Student: The target is a glutamine amidotransferase type-2 domain-containing protein from Pseudomonadota, possibly just one domain of it: MCGIIGIVSSDQVNHQIYDGLTVLQHRGQHSAGIATCQDQRLFQKKSIGLVRDIFSSEDMQSLIGNIGIGHVRYPTAGSSGLSEAQPFM

The starting design is a 79-residue minibinder: MRKYKLTLIGEYDEKTGEERFKPRLEGLDFKSKKERKEVVEDMKDAKRIALIKSAEEEEDFDIRKALREVIRRVKKKLQ

Folding the sequences together gives this model.
């Protein structure tokens, strides 16, 4: 399951995407990512963790652009298919 | 200065293919209901493609191309 937000605006989208991801993240605990584009230059960051832990003030200053996409991701029902820990029985 | 904001937000379940996206269009002055609907559908299509690639093969996905295509379609509709 992925939470997705995409924004195309006359203004910078970075903070708006960040805010949207924090709302979505209650479903996407494993990772988050932001990608923005300004004048054909792509800026992006993604990592494992919480949105508030991943994206620093410096990261946000670098993620410039009037178009962007953000996603949060969590394991889809992997309890049966991802049993590497398996001792929960 | 003309201000606009197009937002598509929601969830995509890669397992079932179900999607729940809510488009929001702000600060745009569409000439007709048909034009507005076309822009919304174009944005949903671009986001759907981006979501699928991000969920399955993130390293193979060119998010720049997807974002540029959304922008191109929106700008074309505003002309």
């Amino acid at each position: 399951m992925c939470g997705i937000i995409g924004i195309v605006s006359s203004d910078q989208v970075n903070h708006q995407i960040y805010d949207g991801l924090t709302v979505l993240q209650h479903r996407g605990q494993h990772s988050a990512g932001i990608a923005t584009c300004q004048d054909q230059r792509l800026f992006q960051k993604k990592s494992i963790g919480l949105v508030r832990d991943i994206f620093s003030s410096e990261d946000m200053q670098s993620l410039i652009g009037n178009i962007g996409i953000g996603h949060v991701r969590y394991p889809t029902a992997g309890s049966s298919g991802l049993s590497e820990a398996q001792p929960f029985m | 200065m003309r201000k606009y904001k197009l937002t598509l937000i929601g969830e995509y379940d890669e397992k079932t293919g179900e999607e729940r996206f809510k488009p929001r269009l702000e600060g745009l002055d569409f000439k007709s209901k048909k034009e507005r609907k076309e822009v919304v559908e174009d944005m949903k299509d671009a986001k759907r493609i981006a979501l699928i690639k991000s969920a399955e093969e993130e390293e193979d996905f060119d998010i720049r191309k997807a974002l540029r295509e959304v922008i191109r379609r929106v700008k074309k509709k505003l002309q």

Where do they meet?

Tutor: The binder's first strand pairs with the target's N-terminal strand, through backbone hydrogen bonds to target Cys2, Ile4, Gly6 and Val8. The binder's helices cover a largely nonpolar surface that includes target Ile4, Ala35, Leu42, Ile67 and Ile69. All structures and outcomes here are computed predictions, with no experiment behind them. Each variant is compared with the parent, the best design up to that point.

Student: What's the likely effect of Leu67Phe in the binder?

Tutor: Likely no real change in binding. Binder Leu67, in the second helix, packs against target Ile67, Gly68 and Ile69. Phenylalanine keeps only Ile69, so the larger ring seems to buy no extra packing. The starting design stays the parent.

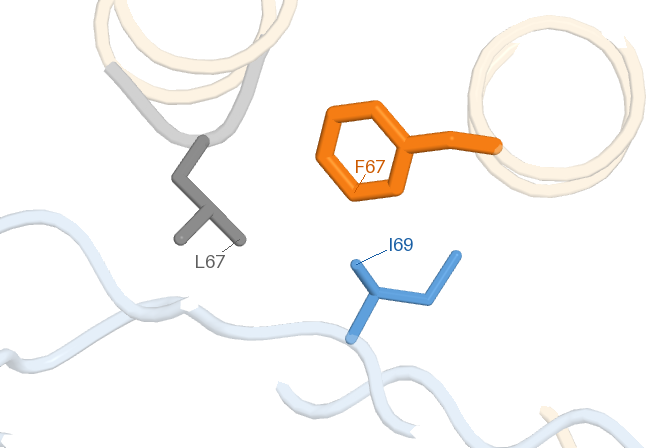
Leu67Phe beside target Ile69, with the old side chain gray, the new one orange and target residues blue. Here and below, any dashes link polar atoms that lie close in one sampled model; the discussion ignores those that don't recur across predictions.

Student: Does binding go down after Glu11Leu?

Tutor: Yes, it is predicted to go down. Binder Glu11, on the pairing strand, rests against target Met1 and forms a salt bridge with target Arg27. Leucine cannot make that charge pair, which may be the cause, but the variant has no reliable placement to inspect.

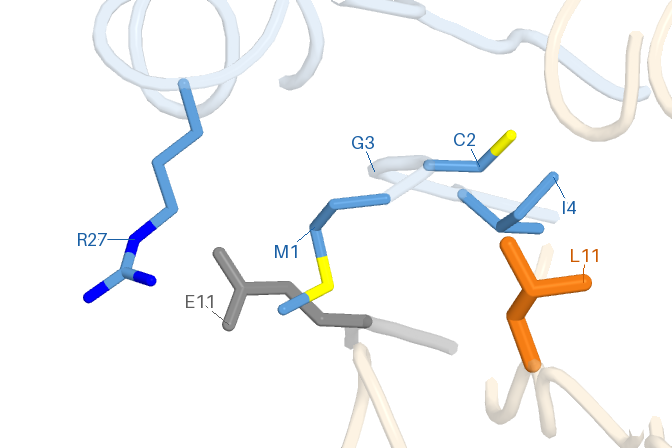
Glu11Leu overlaid on the parent's pose, near target Met1, Cys2, Gly3, Ile4 and Arg27.

Student: Would Lys47Arg be a step backward?

Tutor: No, the prediction is more like standing still. Binder Lys47, in the first helix, lies against target Gly6 and Ile69, while arginine finds no lasting contact. The lysine apparently contributes little there.

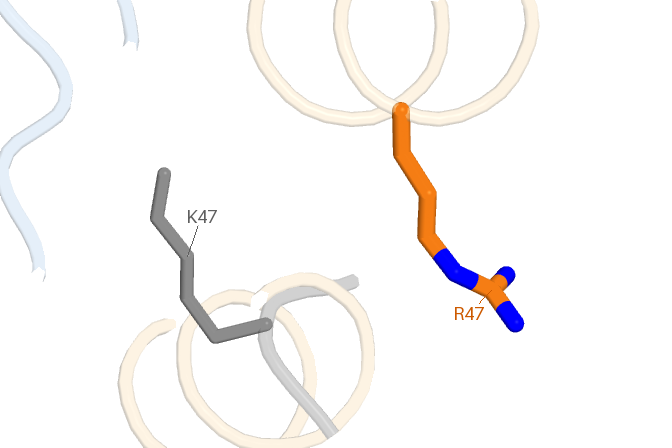
Lys47Arg, with no target residue near enough to be drawn.

Student: Is Tyr12Leu better, worse or the same as the parent?

Tutor: About the same, as modelled. Binder position 12 holds target Cys2 through a backbone hydrogen bond, which leucine makes too. Binder Leu67 picks up target Ala35, Thr36 and Leu42 without a clear benefit, so the swap is not kept.

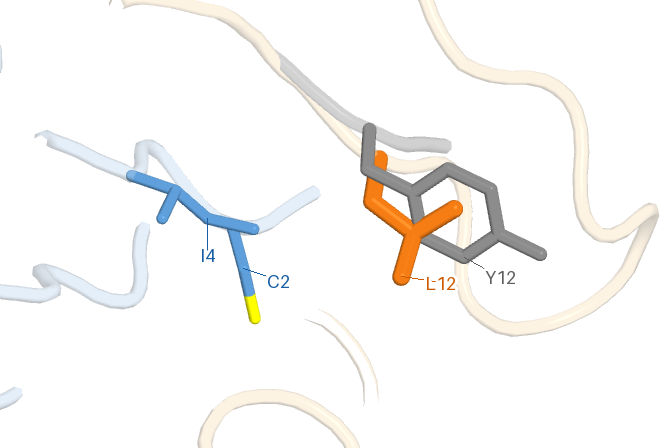
Tyr12Leu beside target Cys2 and Ile4.

Student: Would Asp13Leu help or hurt the interaction?

Tutor: It is expected to hurt. Binder Asp13 ends the pairing strand and touches target Met1; with leucine, the binder's position becomes uncertain. That contact hardly explains the loss. Aspartate often stabilizes turns, so it may be supporting the loop that follows.

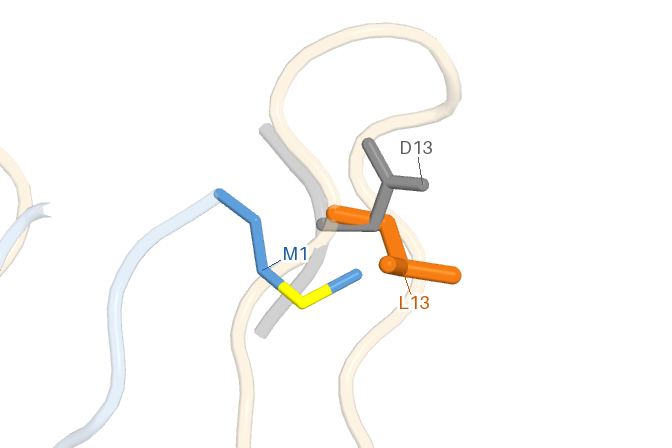
Asp13Leu next to target Met1.

Student: What's the likely effect of Arg64Val/Ile71Leu?

Tutor: Likely little change in binding. Both sit in the binder's second helix. Valine packs on target Leu42 as arginine does, suggesting that this contact needs no charge. Leucine only grazes target Ile67, which isoleucine packs against.

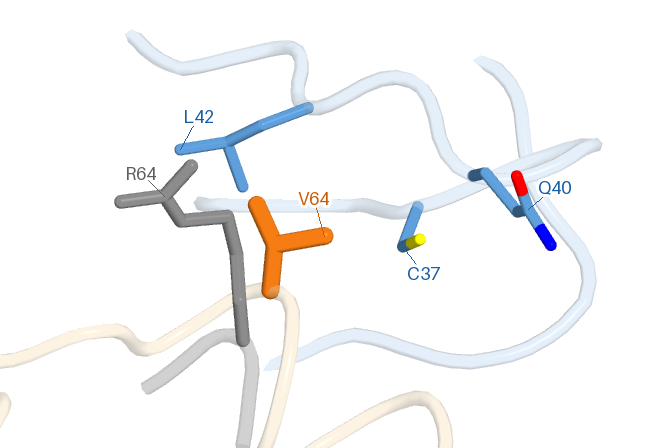
Arg64Val with target Cys37, Gln40 and Leu42.

Student: Does binding fall with Asp13Met/Leu51Thr?

Tutor: Yes, it falls in the prediction. In the parent, binder Asp13 touches target Met1, and Leu51 in the first helix touches target Ile4. The variant cannot be placed with confidence. Losing aspartate is a plausible cause given Asp13Leu, but the two swaps cannot be separated here.

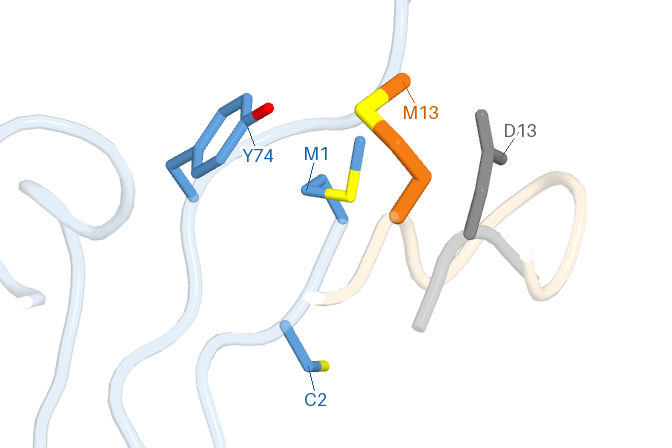
Asp13Met overlaid on the parent's pose, near target Met1, Cys2 and Tyr74.

Student: Would Tyr4Gln set the binder back?

Tutor: Yes, predicted binding worsens. Binder Tyr4, just before the pairing strand, lies across target Val8, Ser9 and Ser10 and hydrogen-bonds with both serines. With glutamine, no dependable arrangement emerges. Glutamine can hydrogen-bond too, so the broad, rigid ring is probably what is missed.

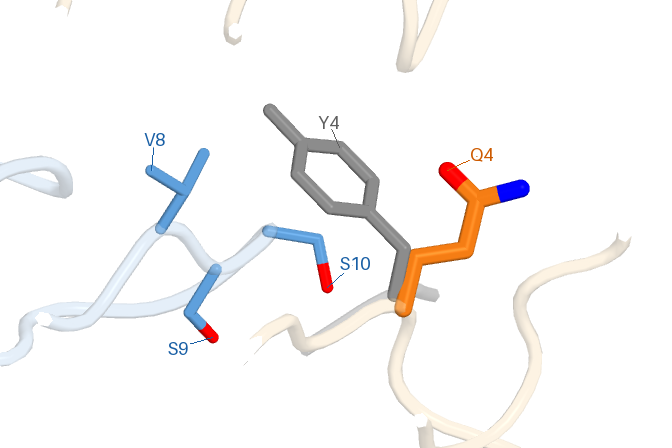
Tyr4Gln alongside target Val8, Ser9 and Ser10.

Student: How does Leu8Met/Arg68Tyr compare with the parent?

Tutor: It is computed to be about the same. Binder position 8 keeps its backbone bond to target Gly6, and tyrosine, in the second helix, replaces arginine as a hydrogen-bond partner for the backbone of target Gln40. Elsewhere, packing is both gained and lost around target Ile4 and Leu42.

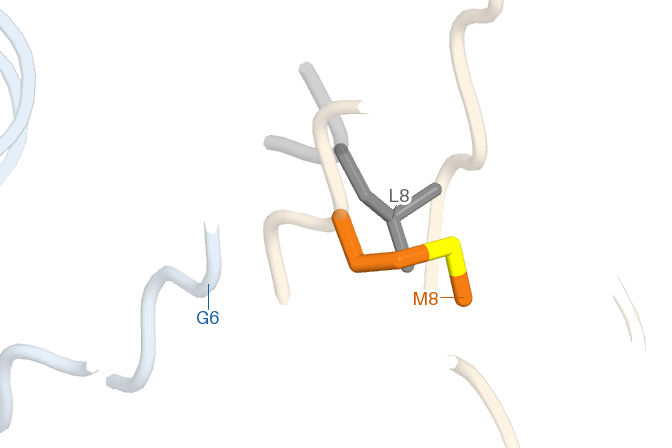
Leu8Met beside target Gly6.

Student: Would Ile9Met/Leu51Gln help or hurt?

Tutor: Neither, really, according to the prediction. On the binder's strand, methionine keeps isoleucine's contacts with target Ile5 and Leu24 and also reaches Gly20. Glutamine gives up leucine's contact with target Ile4, and some packing elsewhere fades. The effects may cancel, or each may be small.

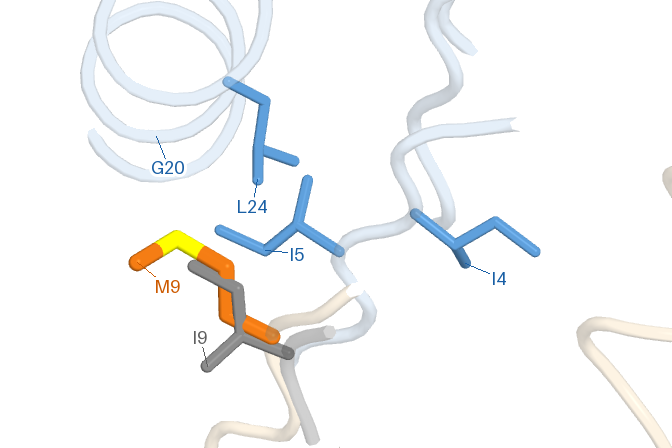
Ile9Met among target Ile4, Ile5, Gly20 and Leu24.

Student: What should we expect from Leu67Val?

Tutor: Likely no real change in binding. The shorter valine loses binder Leu67's hold on target Ile67, Gly68 and Ile69. Since phenylalanine is tolerated too, this parent seems to depend little on an exact fit there.

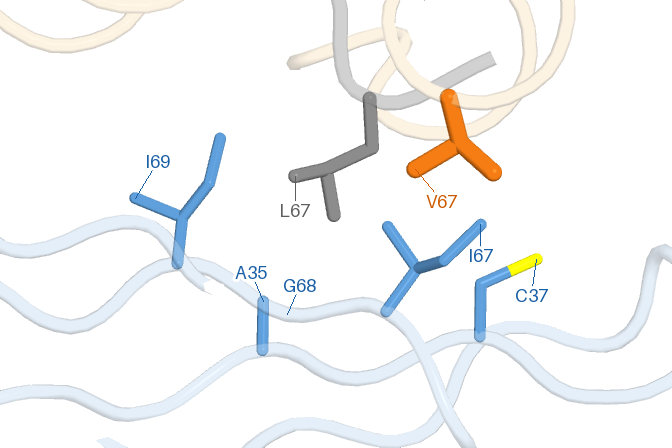
Leu67Val facing target Ala35, Cys37, Ile67, Gly68 and Ile69.

Student: Does binding drop after Lys5Val/Ile71Thr?

Tutor: No, it is predicted to stay level. Binder Lys5, opening the pairing strand, packs on target Ile7 and Ser9 and hydrogen-bonds to Gln16; valine merely brushes them. Threonine likewise only skims target Ile67, while binder Thr7 gains contact with target Ile7. Neither original side chain looks essential.

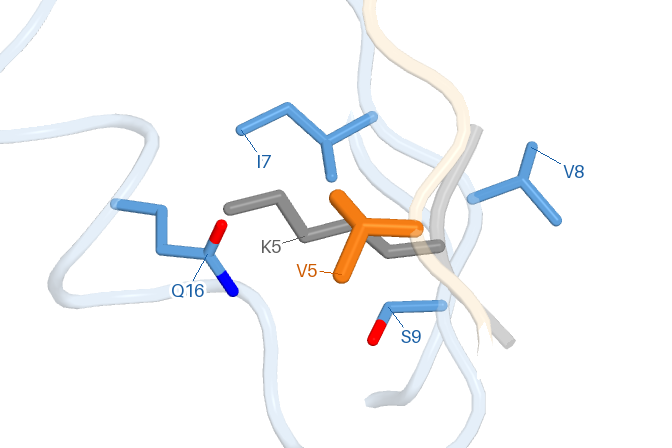
Lys5Val near target Ile7, Val8, Ser9 and Gln16.

Student: Would Lys5Arg be a step backward?

Tutor: No, a predicted step forward, and it becomes the parent. Arginine keeps the packing on target Ile7 and Ser9, and lies against Gln16 in place of lysine's hydrogen bond. Its long chain and flat tip may cover this patch better. Binder Thr7 also meets target Ile7, but it does so in Lys5Val/Ile71Thr without a gain, so that alone is an unlikely explanation.

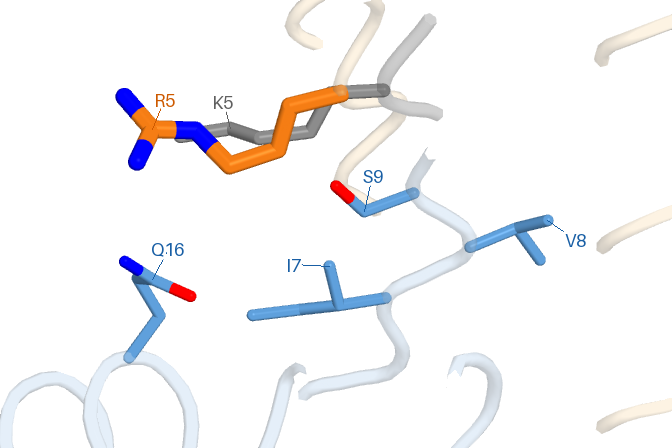
Lys5Arg near target Ile7, Val8, Ser9 and Gln16.

Student: Is Leu51Ala/Val70Phe better, worse or the same?

Tutor: Far better in the prediction, and both swaps are carried forward. Binder Val70, in the second helix, touches only target Ile67, whereas phenylalanine spans Gly6, Ile7, Val8, Ile67 and Ile69. Alanine gives up Leu51's contact with target Ile4. The binder shifts, bringing its Leu6, Tyr12 and Met43 against target Val8, Cys2 and Ile67, respectively. The ring plausibly fills a nonpolar hollow, and alanine may make room for the shift, but neither swap appears alone, so the credit belongs to the pair.

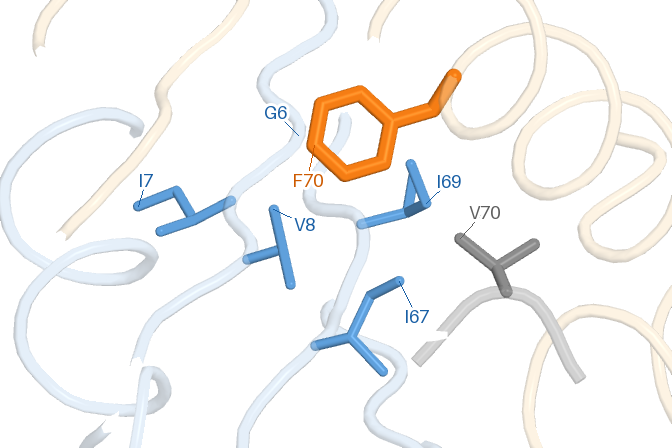
Val70Phe with target Gly6, Ile7, Val8, Ile67 and Ile69.

Student: Would Glu58Pro help or hurt?

Tutor: It is predicted to hurt a great deal, so the parent keeps Glu58. Neither side chain has a persistent target contact from this loop between the binder's helices. Yet the binder moves, its Leu6 loses packing on target Val8, and its Tyr12 and Glu14 lose packing on target Cys2. Proline restricts the backbone and lacks an amide hydrogen, so it may distort the loop and misalign distant parts.

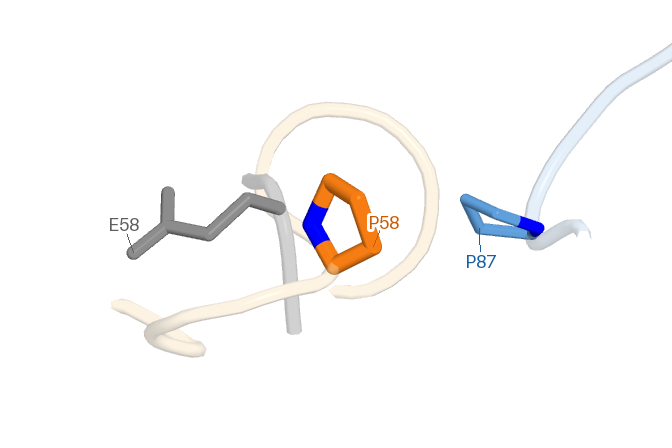
Glu58Pro near target Pro87.

Student: What's the likely effect of Lys47Leu?

Tutor: Likely a gain in binding, and the swap is kept. In this parent, binder Lys47 has no stable contact, while leucine packs on target Ile4, Ile5 and Gly6. A nonpolar side chain probably suits that strand surface better than a charged one, consistent with arginine bringing no gain earlier. The binder shifts again: its Phe21 regains target Ile4, Ile9 reaches target Gly20, and Glu14 hydrogen-bonds to the backbone of target Met1. Some packing on target Cys2 and Val8 is lost.

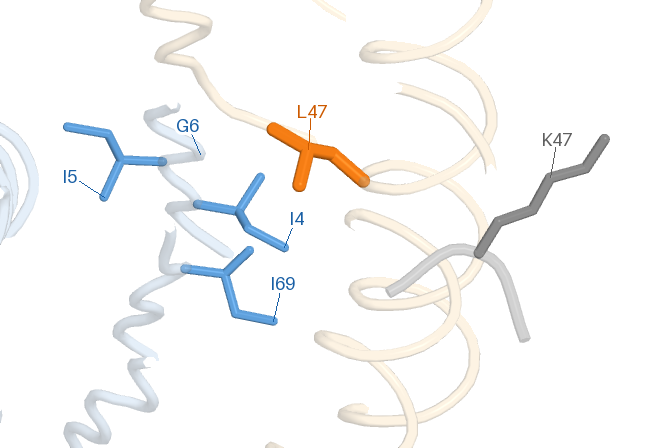
Lys47Leu with target Ile4, Ile5, Gly6 and Ile69.

Student: Which design comes out best overall?

Tutor: The one carrying Lys5Arg/Lys47Leu/Leu51Ala/Val70Phe, predicted to bind far better than the start, with a confidently modelled interface: MRKYRLTLIGEYDEKTGEERFKPRLEGLDFKSKKERKEVVEDMKDALRIAAIKSAEEEEDFDIRKALREFIRRVKKKLQ

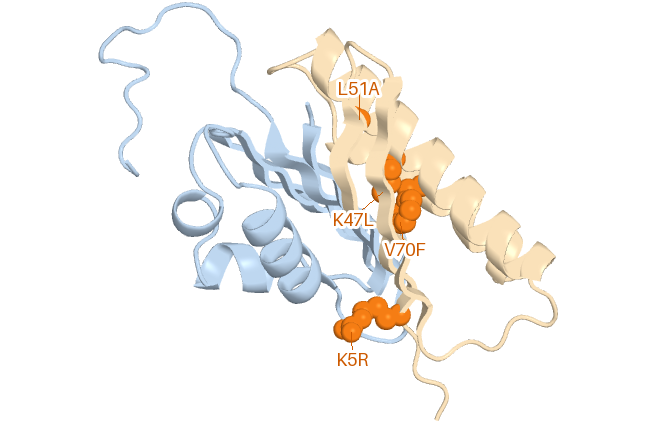
The final complex, with the target pale blue, the binder pale orange and the changed side chains as orange spheres.

Student: So what does this target want from a binder?

Tutor: The predictions favor a strand whose positions 6, 8, 10 and 12 pair by backbone with target Val8, Gly6, Ile4 and Cys2. At one end they favor the binder's aromatic Tyr4 and long Arg5, against target residues 7 to 10 and Gln16. At the other they favor binder Glu11 and Asp13, with Glu11 ending up hydrogen-bonded to target His26.

Over the target's sheet, they favor nonpolar cover: binder Leu47 on target residues 4 to 6, and a large ring at binder position 70 reaching target Ile67 and Ile69, together with a small alanine at binder position 51. Binder Ile63 and Leu67 extend that cover to target Ala35 and Leu42, although position 67 tolerates other nonpolar side chains in the starting design.

The predictions argue against trading the binder's acids at 11 and 13 for nonpolar side chains, replacing its Tyr4 ring with glutamine, or putting proline at position 58 in the loop between its helices.